The target is a tail protein, or possibly a single domain of one, with this sequence: MALFARTTVETVDFYSEMDPDVTVREVPVDENDPKKGTKKLKDIADGASRFKIGPLDVFLMAHIYDNASKLSGKQGSEEVGIETRMNATNIDAVRFGLRGLPDGFRNRQGQEIKYEVEKRSVNGREYTAVKDSVIDTLGLRLIAEMAEAIKELSEVSADEEKNSASA

The starting binder is a helical minibinder of 66 residues: NRRLREAFRSIFYYGLRQYEETGDAEEVFRDFRRRFEEAAREFPGEEDEAERLYRRFRRRLRAYAR

Modelled complex:
Amino acid sequence: MALFARTTVETVDFYSEMDPDVTVREVPVDENDPKKGTKKLKDIADGASRFKIGPLDVFLMAHIYDNASKLSGKQGSEEVGIETRMNATNIDAVRFGLRGLPDGFRNRQGQEIKYEVEKRSVNGREYTAVKDSVIDTLGLRLIAEMAEAIKELSEVSADEEKNSASA
Amino acid sequence: NRRLREAFRSIFYYGLRQYEETGDAEEVFRDFRRRFEEAAREFPGEEDEAERLYRRFRRRLRAYAR
């Protein structure tokens, strides 16, 4: 993928640990070196809800964290504000990083939830954002899980492109 | 530990903005190191993960600050 410029368009599948059709096992990263810890493997059964997620560029990520820092009034001086700021960056990561909903995704009333987006301008750059009506259907636990995957994806993609230049 | 990772992300993106505004790479990296050391003290027992994250984010900051 050496031909891409500013924004990666990569999407990946995301499955939640909260999904009853997803089974999570912890396995060693390296069986011969327990200091490397464990990782989670997800066994996906038929019927699991498949979301699509993708990375955010560095300018959008920086904007998200700058916005969150303002929630506590003083940058860098908040003693107990990390959970509040984390919830805010989680919601924004999903807003810009959720790229698809499962087929037939429905609420408890059986109503189909459609993947709906809008354009947003952030510091002169235009982005596609998921509408709040979609975000509101997900709940904070799912949002937090999905956001961590999106944040990690955003970090790995940028590092891989920069590392090739410095070889 | 999600809280540790989020603290380090916050420090990293602040450093990027500081560099974009000032262009002073030496000061940005000094401030980044100081903030990392302060944040890491609040997560005793997480030294291995903190060291891995610090090295990852420092490398990213250096690449973007050039």
């Amino acid at each position: 993928m050496a031909l891409f410029a500013r924004t990666t368009v990569e999407t990946v599948d995301f499955y939640s640990e909260m999904d009853p059709d997803v089974t999570v096992r912890e396995v060693p990263v390296d069986e011969n070196d327990p200091k490397k810890g464990t990782k989670k493997l997800k066994d996906i059964a038929d019927g699991a809800s498949r979301f699509k997620i993708g990375p955010l560029d560095v300018f959008l990520m920086a904007h998200i964290y700058d916005n969150a820092s303002k929630l506590s009034g003083k940058q860098g001086s908040e003693e107990v504000g990390i959970e509040t700021r984390m919830n805010a960056t989680n919601i924004d990561a999903v807003r810009f990083g959720l790229r698809g909903l499962p087929d037939g995704f429905r609420n408890r009333q059986g109503q189909e939830i459609k993947y709906e987006v809008e354009k947003r301008s952030v510091n002169g750059r235009e982005y596609t954002a998921v509408k709040d009506s979609v975000i509101d259907t997900l709940g904070l636990r799912l949002i937090a899980e999905m956001a961590e995957a999106i944040k990690e994806l955003s970090e790995v993609s940028a590092d891989e492109e920069k590392n090739s230049a410095s070889a | 530990n999600r809280r540790l990772r989020e603290a380090f992300r916050s420090i990293f993106y602040y450093g990027l903005r500081q560099y974009e505004e000032t262009g002073d790479a030496e000061e940005v990296f000094r401030d980044f190191r100081r903030r990392f050391e302060e944040a890491a003290r609040e997560f005793p027992g997480e030294e291995d993960e903190a060291e891995r994250l610090y090295r990852r984010f420092r490398r990213r900051l250096r690449a973007y600050a050039r």

The site is formed by target helices. It combines a largely uncharged surface around Met61, Ala62, Tyr65 and Met86 with an acidic stretch, from Glu148 to Asp159, that also holds Lys151. The binder meets it with its first and third helices. All structures and binding effects here are computed predictions, not experimental findings. Mutated residues always belong to the binder, and their contact partners to the target.

Trial 1 is p.Arg3Ile/p.Arg5His/p.Glu6Val/p.Leu16Tyr, all in the first helix. Arg3 and Arg5 form salt bridges with target Glu83 and Glu148, respectively, and Leu16 grazes Val58. Glu6 hydrogen-bonds to Tyr65 and Thr89, rests against Tyr65 and Met86, and pairs with Lys151. Following these mutations, the binder is predicted to bind far more weakly. No reliable pose emerges. Lost charge pairing is a plausible cause, but no single mutation can be blamed.

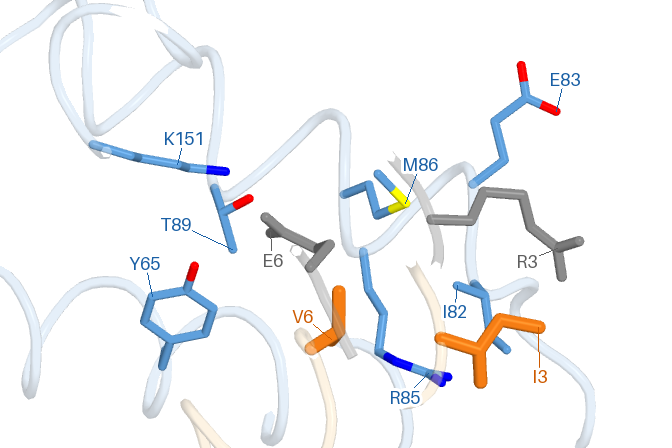
Binder p.Glu6Val and p.Arg3Ile near target Tyr65, Glu83 and Lys151, with old side chains gray, new ones orange and target residues blue. The close-ups each come from a single predicted structure, whose polar contacts are dashed; some don't hold up in repeat predictions, and the text doesn't count them.

Trial 2, p.Glu6Gly, removes only the side chain linking target Tyr65, Thr89 and Lys151. Predicted affinity decreases sharply, and the binder has no dependable placement. The carboxylate probably anchors this end of the helix, although glycine may also loosen the helix itself.

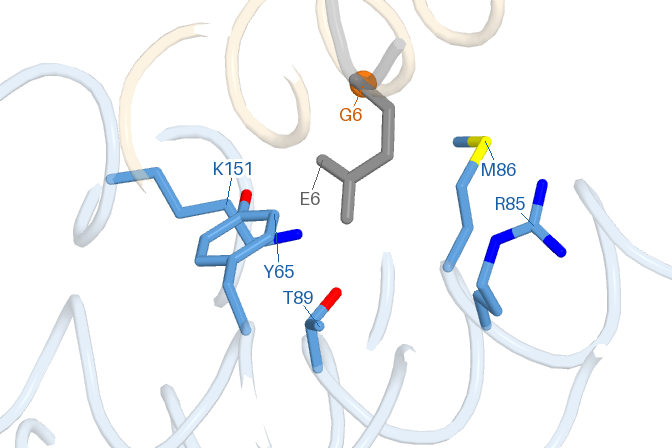
Binder p.Glu6Gly with target Tyr65, Met86, Thr89 and Lys151.

Trial 3, p.Phe57His, changes a third-helix ring that lies against target Glu155. Modelled binding improves, and this becomes the best design so far. His57 hydrogen-bonds to Glu155, and binder Arg56 gains a salt bridge with Glu152. A ring that can donate a hydrogen bond likely suits the acidic neighbor better than a nonpolar one.

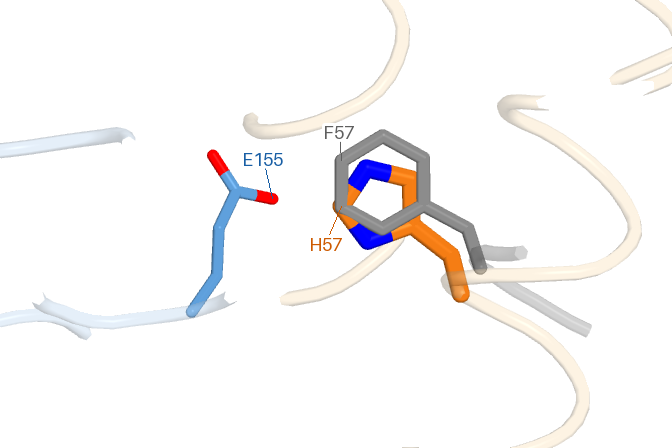
Binder p.Phe57His with target Glu155.

Trial 4 is p.Arg2Gln/p.Arg9Asp/p.Arg56Tyr. Arg2 touches target Glu148, and Arg56 pairs with Glu152 and Glu155. Arg9 bridges to Glu148, Glu152 and Glu155 while lying against Tyr65 and the like-charged Lys151. The predicted effect on binding is strongly unfavorable, with no trustworthy pose. Removing positive charge and adding an aspartate opposite these glutamates probably turns attraction into repulsion.

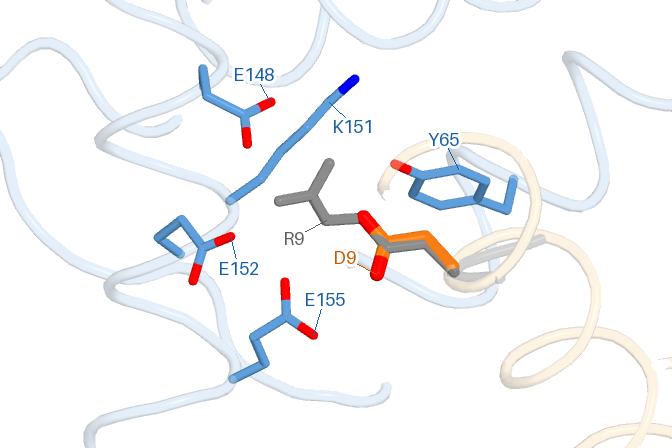
Binder p.Arg9Asp, overlaid on the earlier pose, with target Glu148, Glu152 and Glu155.

Trial 5, p.Tyr13Ala, trims a first-helix ring seated on target Met61, Ala62 and Tyr65. Relative to the best design so far, it greatly reduces predicted binding. Ala13 reaches only Ala62, binder Glu6 ends up near the like-charged Glu148, and binder Arg3 loses Glu83. The tyrosine seems to fill this surface and help position the helix.

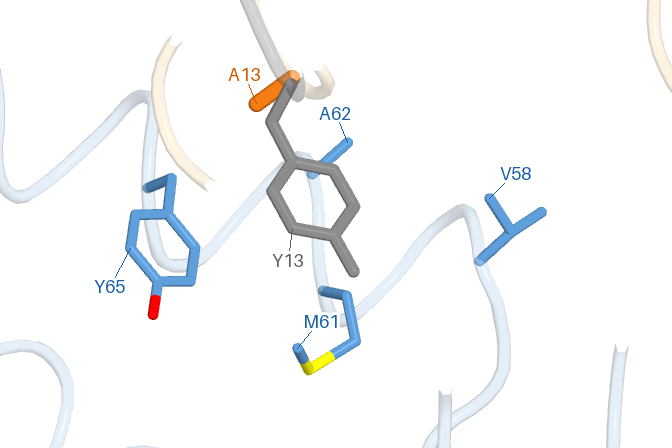
Binder p.Tyr13Ala with target Met61, Ala62 and Tyr65.

Trial 6, p.Ser10Phe, enlarges a residue that only brushes target Tyr65. The variant is predicted to bind about as strongly as before and is not kept. Phe10 lies against Tyr65, Ala68, Ser69, Ile82 and Arg85, so there is room for a ring. These contacts do not explain why nothing is gained.

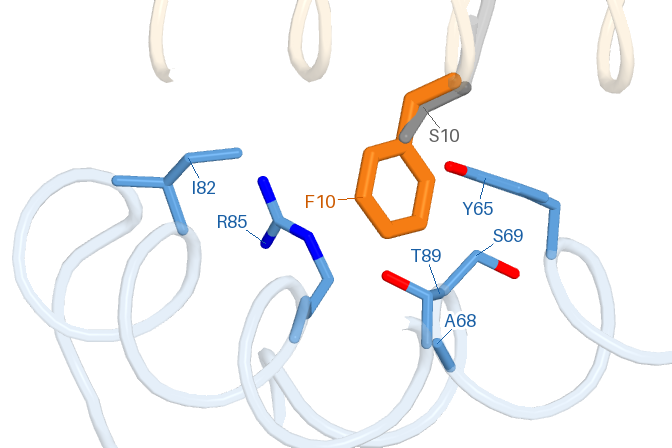
Binder p.Ser10Phe with target Tyr65, Ala68, Ser69, Ile82 and Arg85.

Trial 7 is p.Arg3Tyr/p.Arg9Lys/p.Arg17Ile/p.Arg60Gln. Arg3 pairs with target Glu79 and Glu83, Arg9 with the glutamate cluster and Arg17 with Asp66, while Arg60 rests on Glu155 and Asp159. Computed affinity falls steeply, and no convincing pose is found. Lysine keeps the charge at position 9, but the binder overall has less positive charge facing an acidic surface, which may account for the loss.

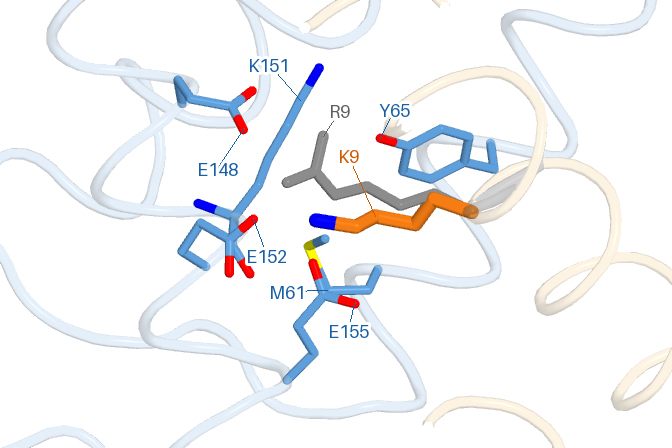
Binder p.Arg9Lys, overlaid on the earlier pose, with target Tyr65, Glu148, Glu152 and Glu155.

Trial 8, p.Arg2Met, replaces a residue touching target Glu148. Predicted binding is essentially unchanged, and the mutation is dropped. Met2 only skims Met86, Ala144 and Glu148, and binder Arg3 loses its salt bridge to Glu79. Position 2 appears peripheral.

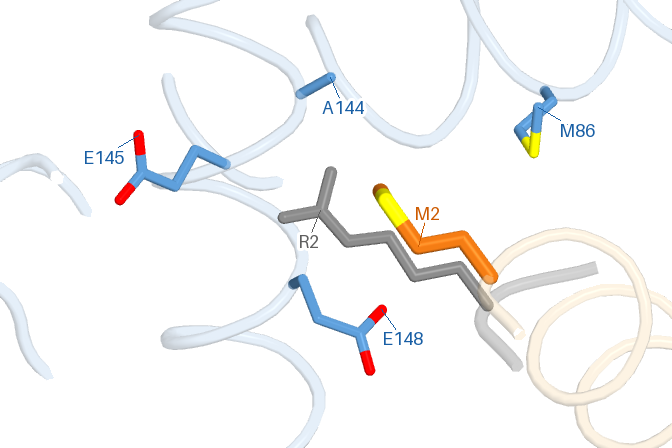
Binder p.Arg2Met with target Met86, Ala144 and Glu148.

Trial 9 is p.Glu6Ser/p.Arg17Met/p.Arg60Lys. Glu6 links target Tyr65, Thr89 and Lys151, Arg17 pairs with Asp66, and Arg60 lies along Glu155 and Asp159. The modelled effect is highly unfavorable, leaving the pose uncertain. Serine is short and uncharged, so losing the glutamate could be enough, though the other mutations may contribute.

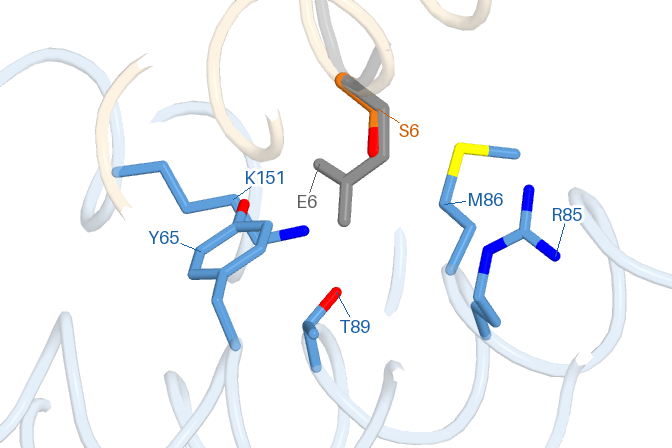
Binder p.Glu6Ser, overlaid on the earlier pose, with target Tyr65, Thr89 and Lys151.

Trial 10, p.Glu6Arg, reverses the charge paired with target Lys151. This cuts predicted binding severely, and no credible pose remains. Arginine is long and helix-friendly, so the result suggests that the position needs the carboxylate itself.

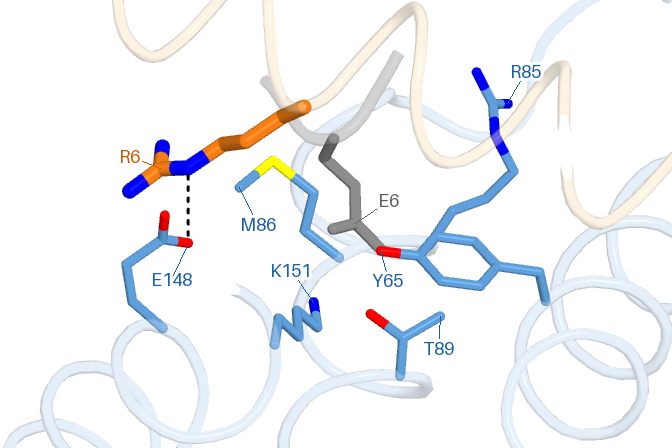
Binder p.Glu6Arg with target Tyr65, Thr89 and Lys151.

Trial 11 is p.Arg2Tyr/p.Glu6Asn/p.Arg9Glu/p.Arg56Ala. Arg2 touches target Glu148, Glu6 pairs with Lys151, and Arg9 and Arg56 both engage Glu152 and Glu155. The resulting binder is expected to bind much more weakly and cannot be placed with confidence. Asparagine cannot form a salt bridge, and Glu9 would face other acids, so several causes are likely.

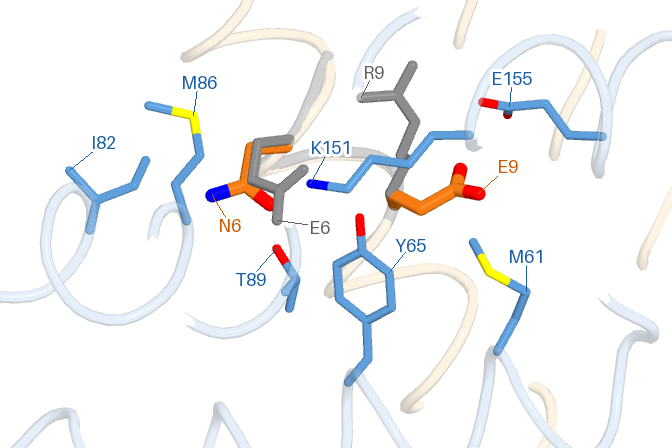
Binder p.Glu6Asn and p.Arg9Glu, overlaid on the earlier pose, with target Tyr65, Lys151 and Glu155.

Trial 12 is p.Tyr13Phe/p.Leu16Ile/p.Glu20Ala. Tyr13 covers target Met61, Ala62 and Tyr65, Leu16 grazes Val58, and Glu20 has no stable partner. Predicted affinity decreases greatly. Phe13 keeps Met61 and Tyr65 but trades Ala62 for Ser154 and Glu155, while Ile16 meets Val58 and Ala20 meets Phe59. The helix may have shifted, but the contacts give no clear reason for so large a loss.

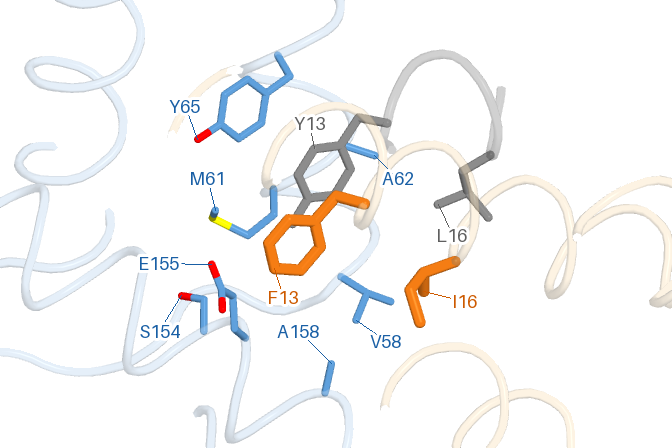
Binder p.Tyr13Phe and p.Leu16Ile with target Val58, Met61, Tyr65 and Glu155.

Trial 13 is p.Arg3Tyr/p.Ser10Phe/p.Tyr19Leu/p.Ala63Arg. Arg3 pairs with target Glu79 and Glu83, Ser10 brushes Tyr65, Tyr19 has no lasting contact, and Ala63 touches Lys162. Computed binding improves, and all four mutations are carried forward. Tyr3 lies on Ile82 and Met86 and hydrogen-bonds to Glu83, Phe10 settles as in trial 6, Arg63 pairs with Asp159, and Leu19 stays off the target. Added packing and charge pairing may work together. Phe10 was neutral alone, and Tyr3 appeared in the much weaker prediction of trial 7, so neither can be singled out.

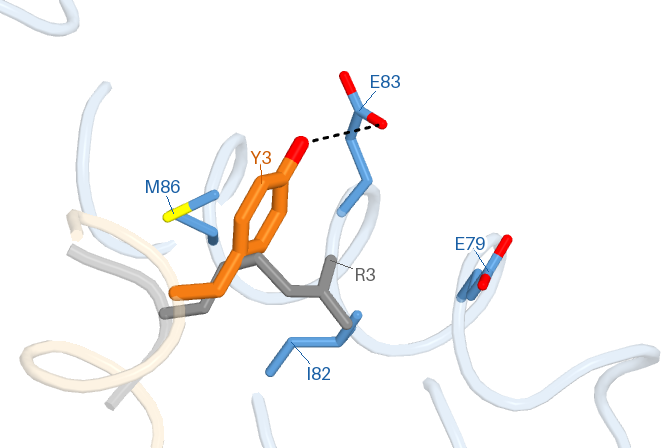
Binder p.Arg3Tyr with target Glu79, Ile82, Glu83 and Met86.

Trial 14 is p.Glu6Val/p.Leu16Ile/p.Arg56Asn. Glu6 still links target Tyr65, Thr89 and Lys151, Leu16 skims Val58 and Ala62, and Arg56 pairs with Glu152 and Glu155. The predicted effect is very unfavorable. Val6 touches Ile82 and Met86, Ile16 sits closer on Val58 and Ala62, and Asn56 has no steady partner. Nonpolar packing apparently cannot make up for the lost polar bonds.

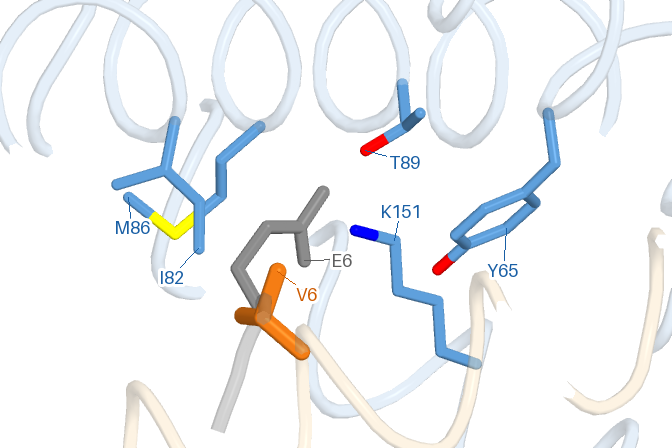
Binder p.Glu6Val with target Tyr65, Ile82, Met86 and Lys151.

Trial 15, p.Arg2Lys, swaps a residue that now rests on target Met86. It does essentially nothing to modelled binding and is not retained. Lys2 keeps that contact, and binder Arg63 picks up a hydrogen bond to Asn163. As with methionine, position 2 looks tolerant.

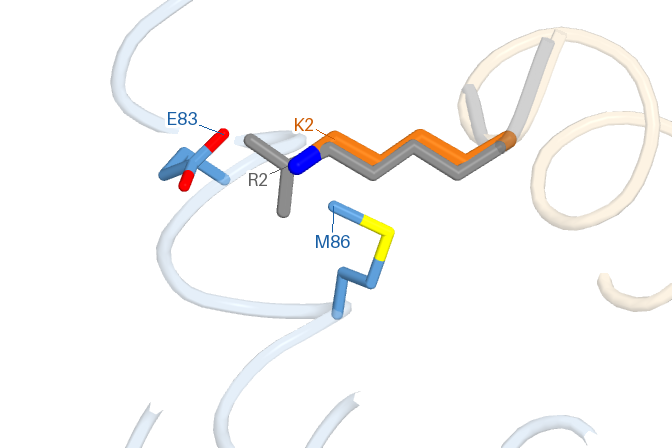
Binder p.Arg2Lys with target Glu83 and Met86.

Trial 16 is p.Arg9Phe/p.Arg17Met/p.Arg52Glu. Arg9 bridges the target's glutamate cluster, Arg17 pairs with Asp66, and Arg52 has no consistent contact. This binder is predicted to bind far more weakly. Phe9 lies on Tyr65, Lys151 and Glu155, Met17 touches Asp66, and Glu52 has no partner. Contact persists without the salt bridges, and binder Arg56 also loses Glu152, suggesting that charge matters here beyond shape.

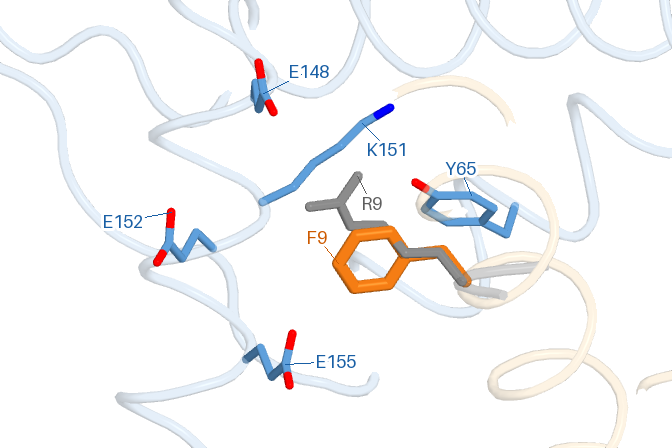
Binder p.Arg9Phe with target Tyr65, Glu148, Lys151 and Glu155.

Trial 17 is p.Phe8Met/p.Arg60Ile/p.Tyr64Gln. Phe8 has no stable target contact, Arg60 leans on target Glu155 without a salt bridge, and Tyr64 rests on Val58. Predicted affinity increases, making this the best design so far. Ile60 sits against Ala158 and Asp159, Gln64 only grazes Val58, and Met8 stays off the target. Binder Arg56 and Arg17 gain packing, though Arg9 loses Glu152. The third helix may fit more snugly, but the individual contributions are unresolved.

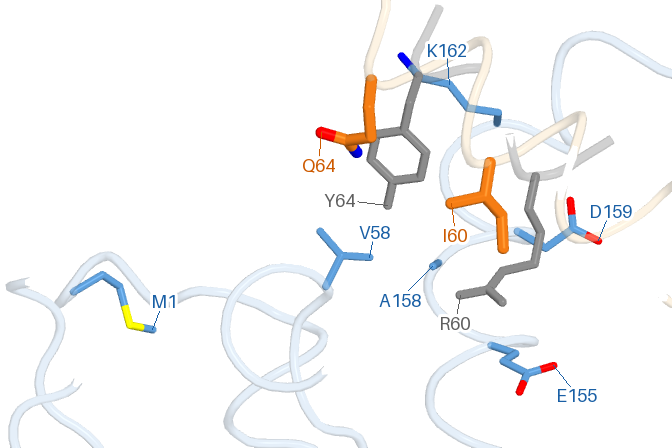
Binder p.Arg60Ile and p.Tyr64Gln with target Val58, Ala158 and Asp159.

Trial 18 is p.Glu6Lys/p.Tyr13His/p.Arg17Ser. Glu6 pairs with target Lys151, Tyr13 covers Met61, Ala62 and Tyr65, and Arg17 bonds to Asp66 and the Ala62 backbone. Modelled binding is greatly reduced, with no reliable pose. Lys6 would face a like charge, and the smaller His13 and Ser17 probably weaken the hold further along the helix.

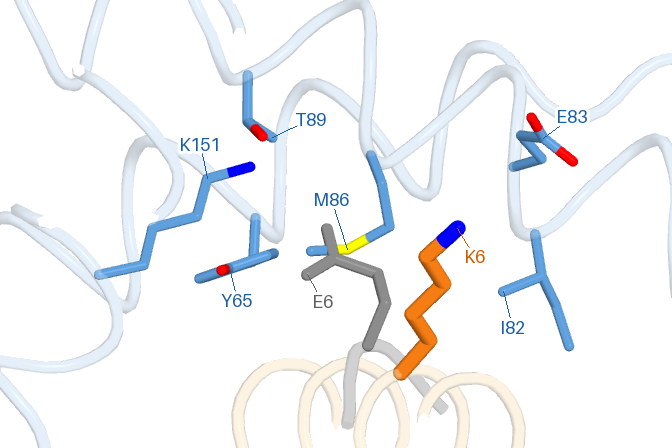
Binder p.Glu6Lys with target Tyr65, Thr89 and Lys151.

The best design overall comes from trial 17 and is predicted to bind far better than the start, with a confidently modelled interface. It carries p.Arg3Tyr/p.Phe8Met/p.Ser10Phe/p.Tyr19Leu/p.Phe57His/p.Arg60Ile/p.Ala63Arg/p.Tyr64Gln.

Its sequence is: NRYLREAMRFIFYYGLRQLEETGDAEEVFRDFRRRFEEAAREFPGEEDEAERLYRRHRRILRRQAR

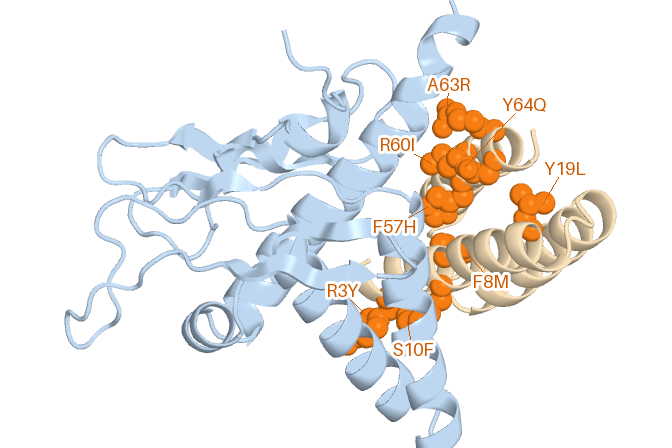
The final complex, with the target pale blue, the binder pale orange and side chains that differ from the start as orange spheres.

For this target, the predictions most clearly favor a glutamate at binder position 6, facing target Tyr65, Thr89 and Lys151, and a tyrosine at 13, covering Met61, Ala62 and Tyr65. They also favor arginines at 9 and 56 against the glutamate cluster and at 17 against Asp66, although these were changed only in combination. At 57, a hydrogen-bonding histidine is preferred to phenylalanine beside Glu155. Aromatic rings at 3 and 10, isoleucine at 60 and arginine at 63 are supported as parts of groups, while position 2 accepts methionine or lysine. The changes to avoid, by these predictions, are replacing binder Glu6, shrinking Tyr13, placing acids opposite the target's glutamates, and trading the central salt bridges for nonpolar contact.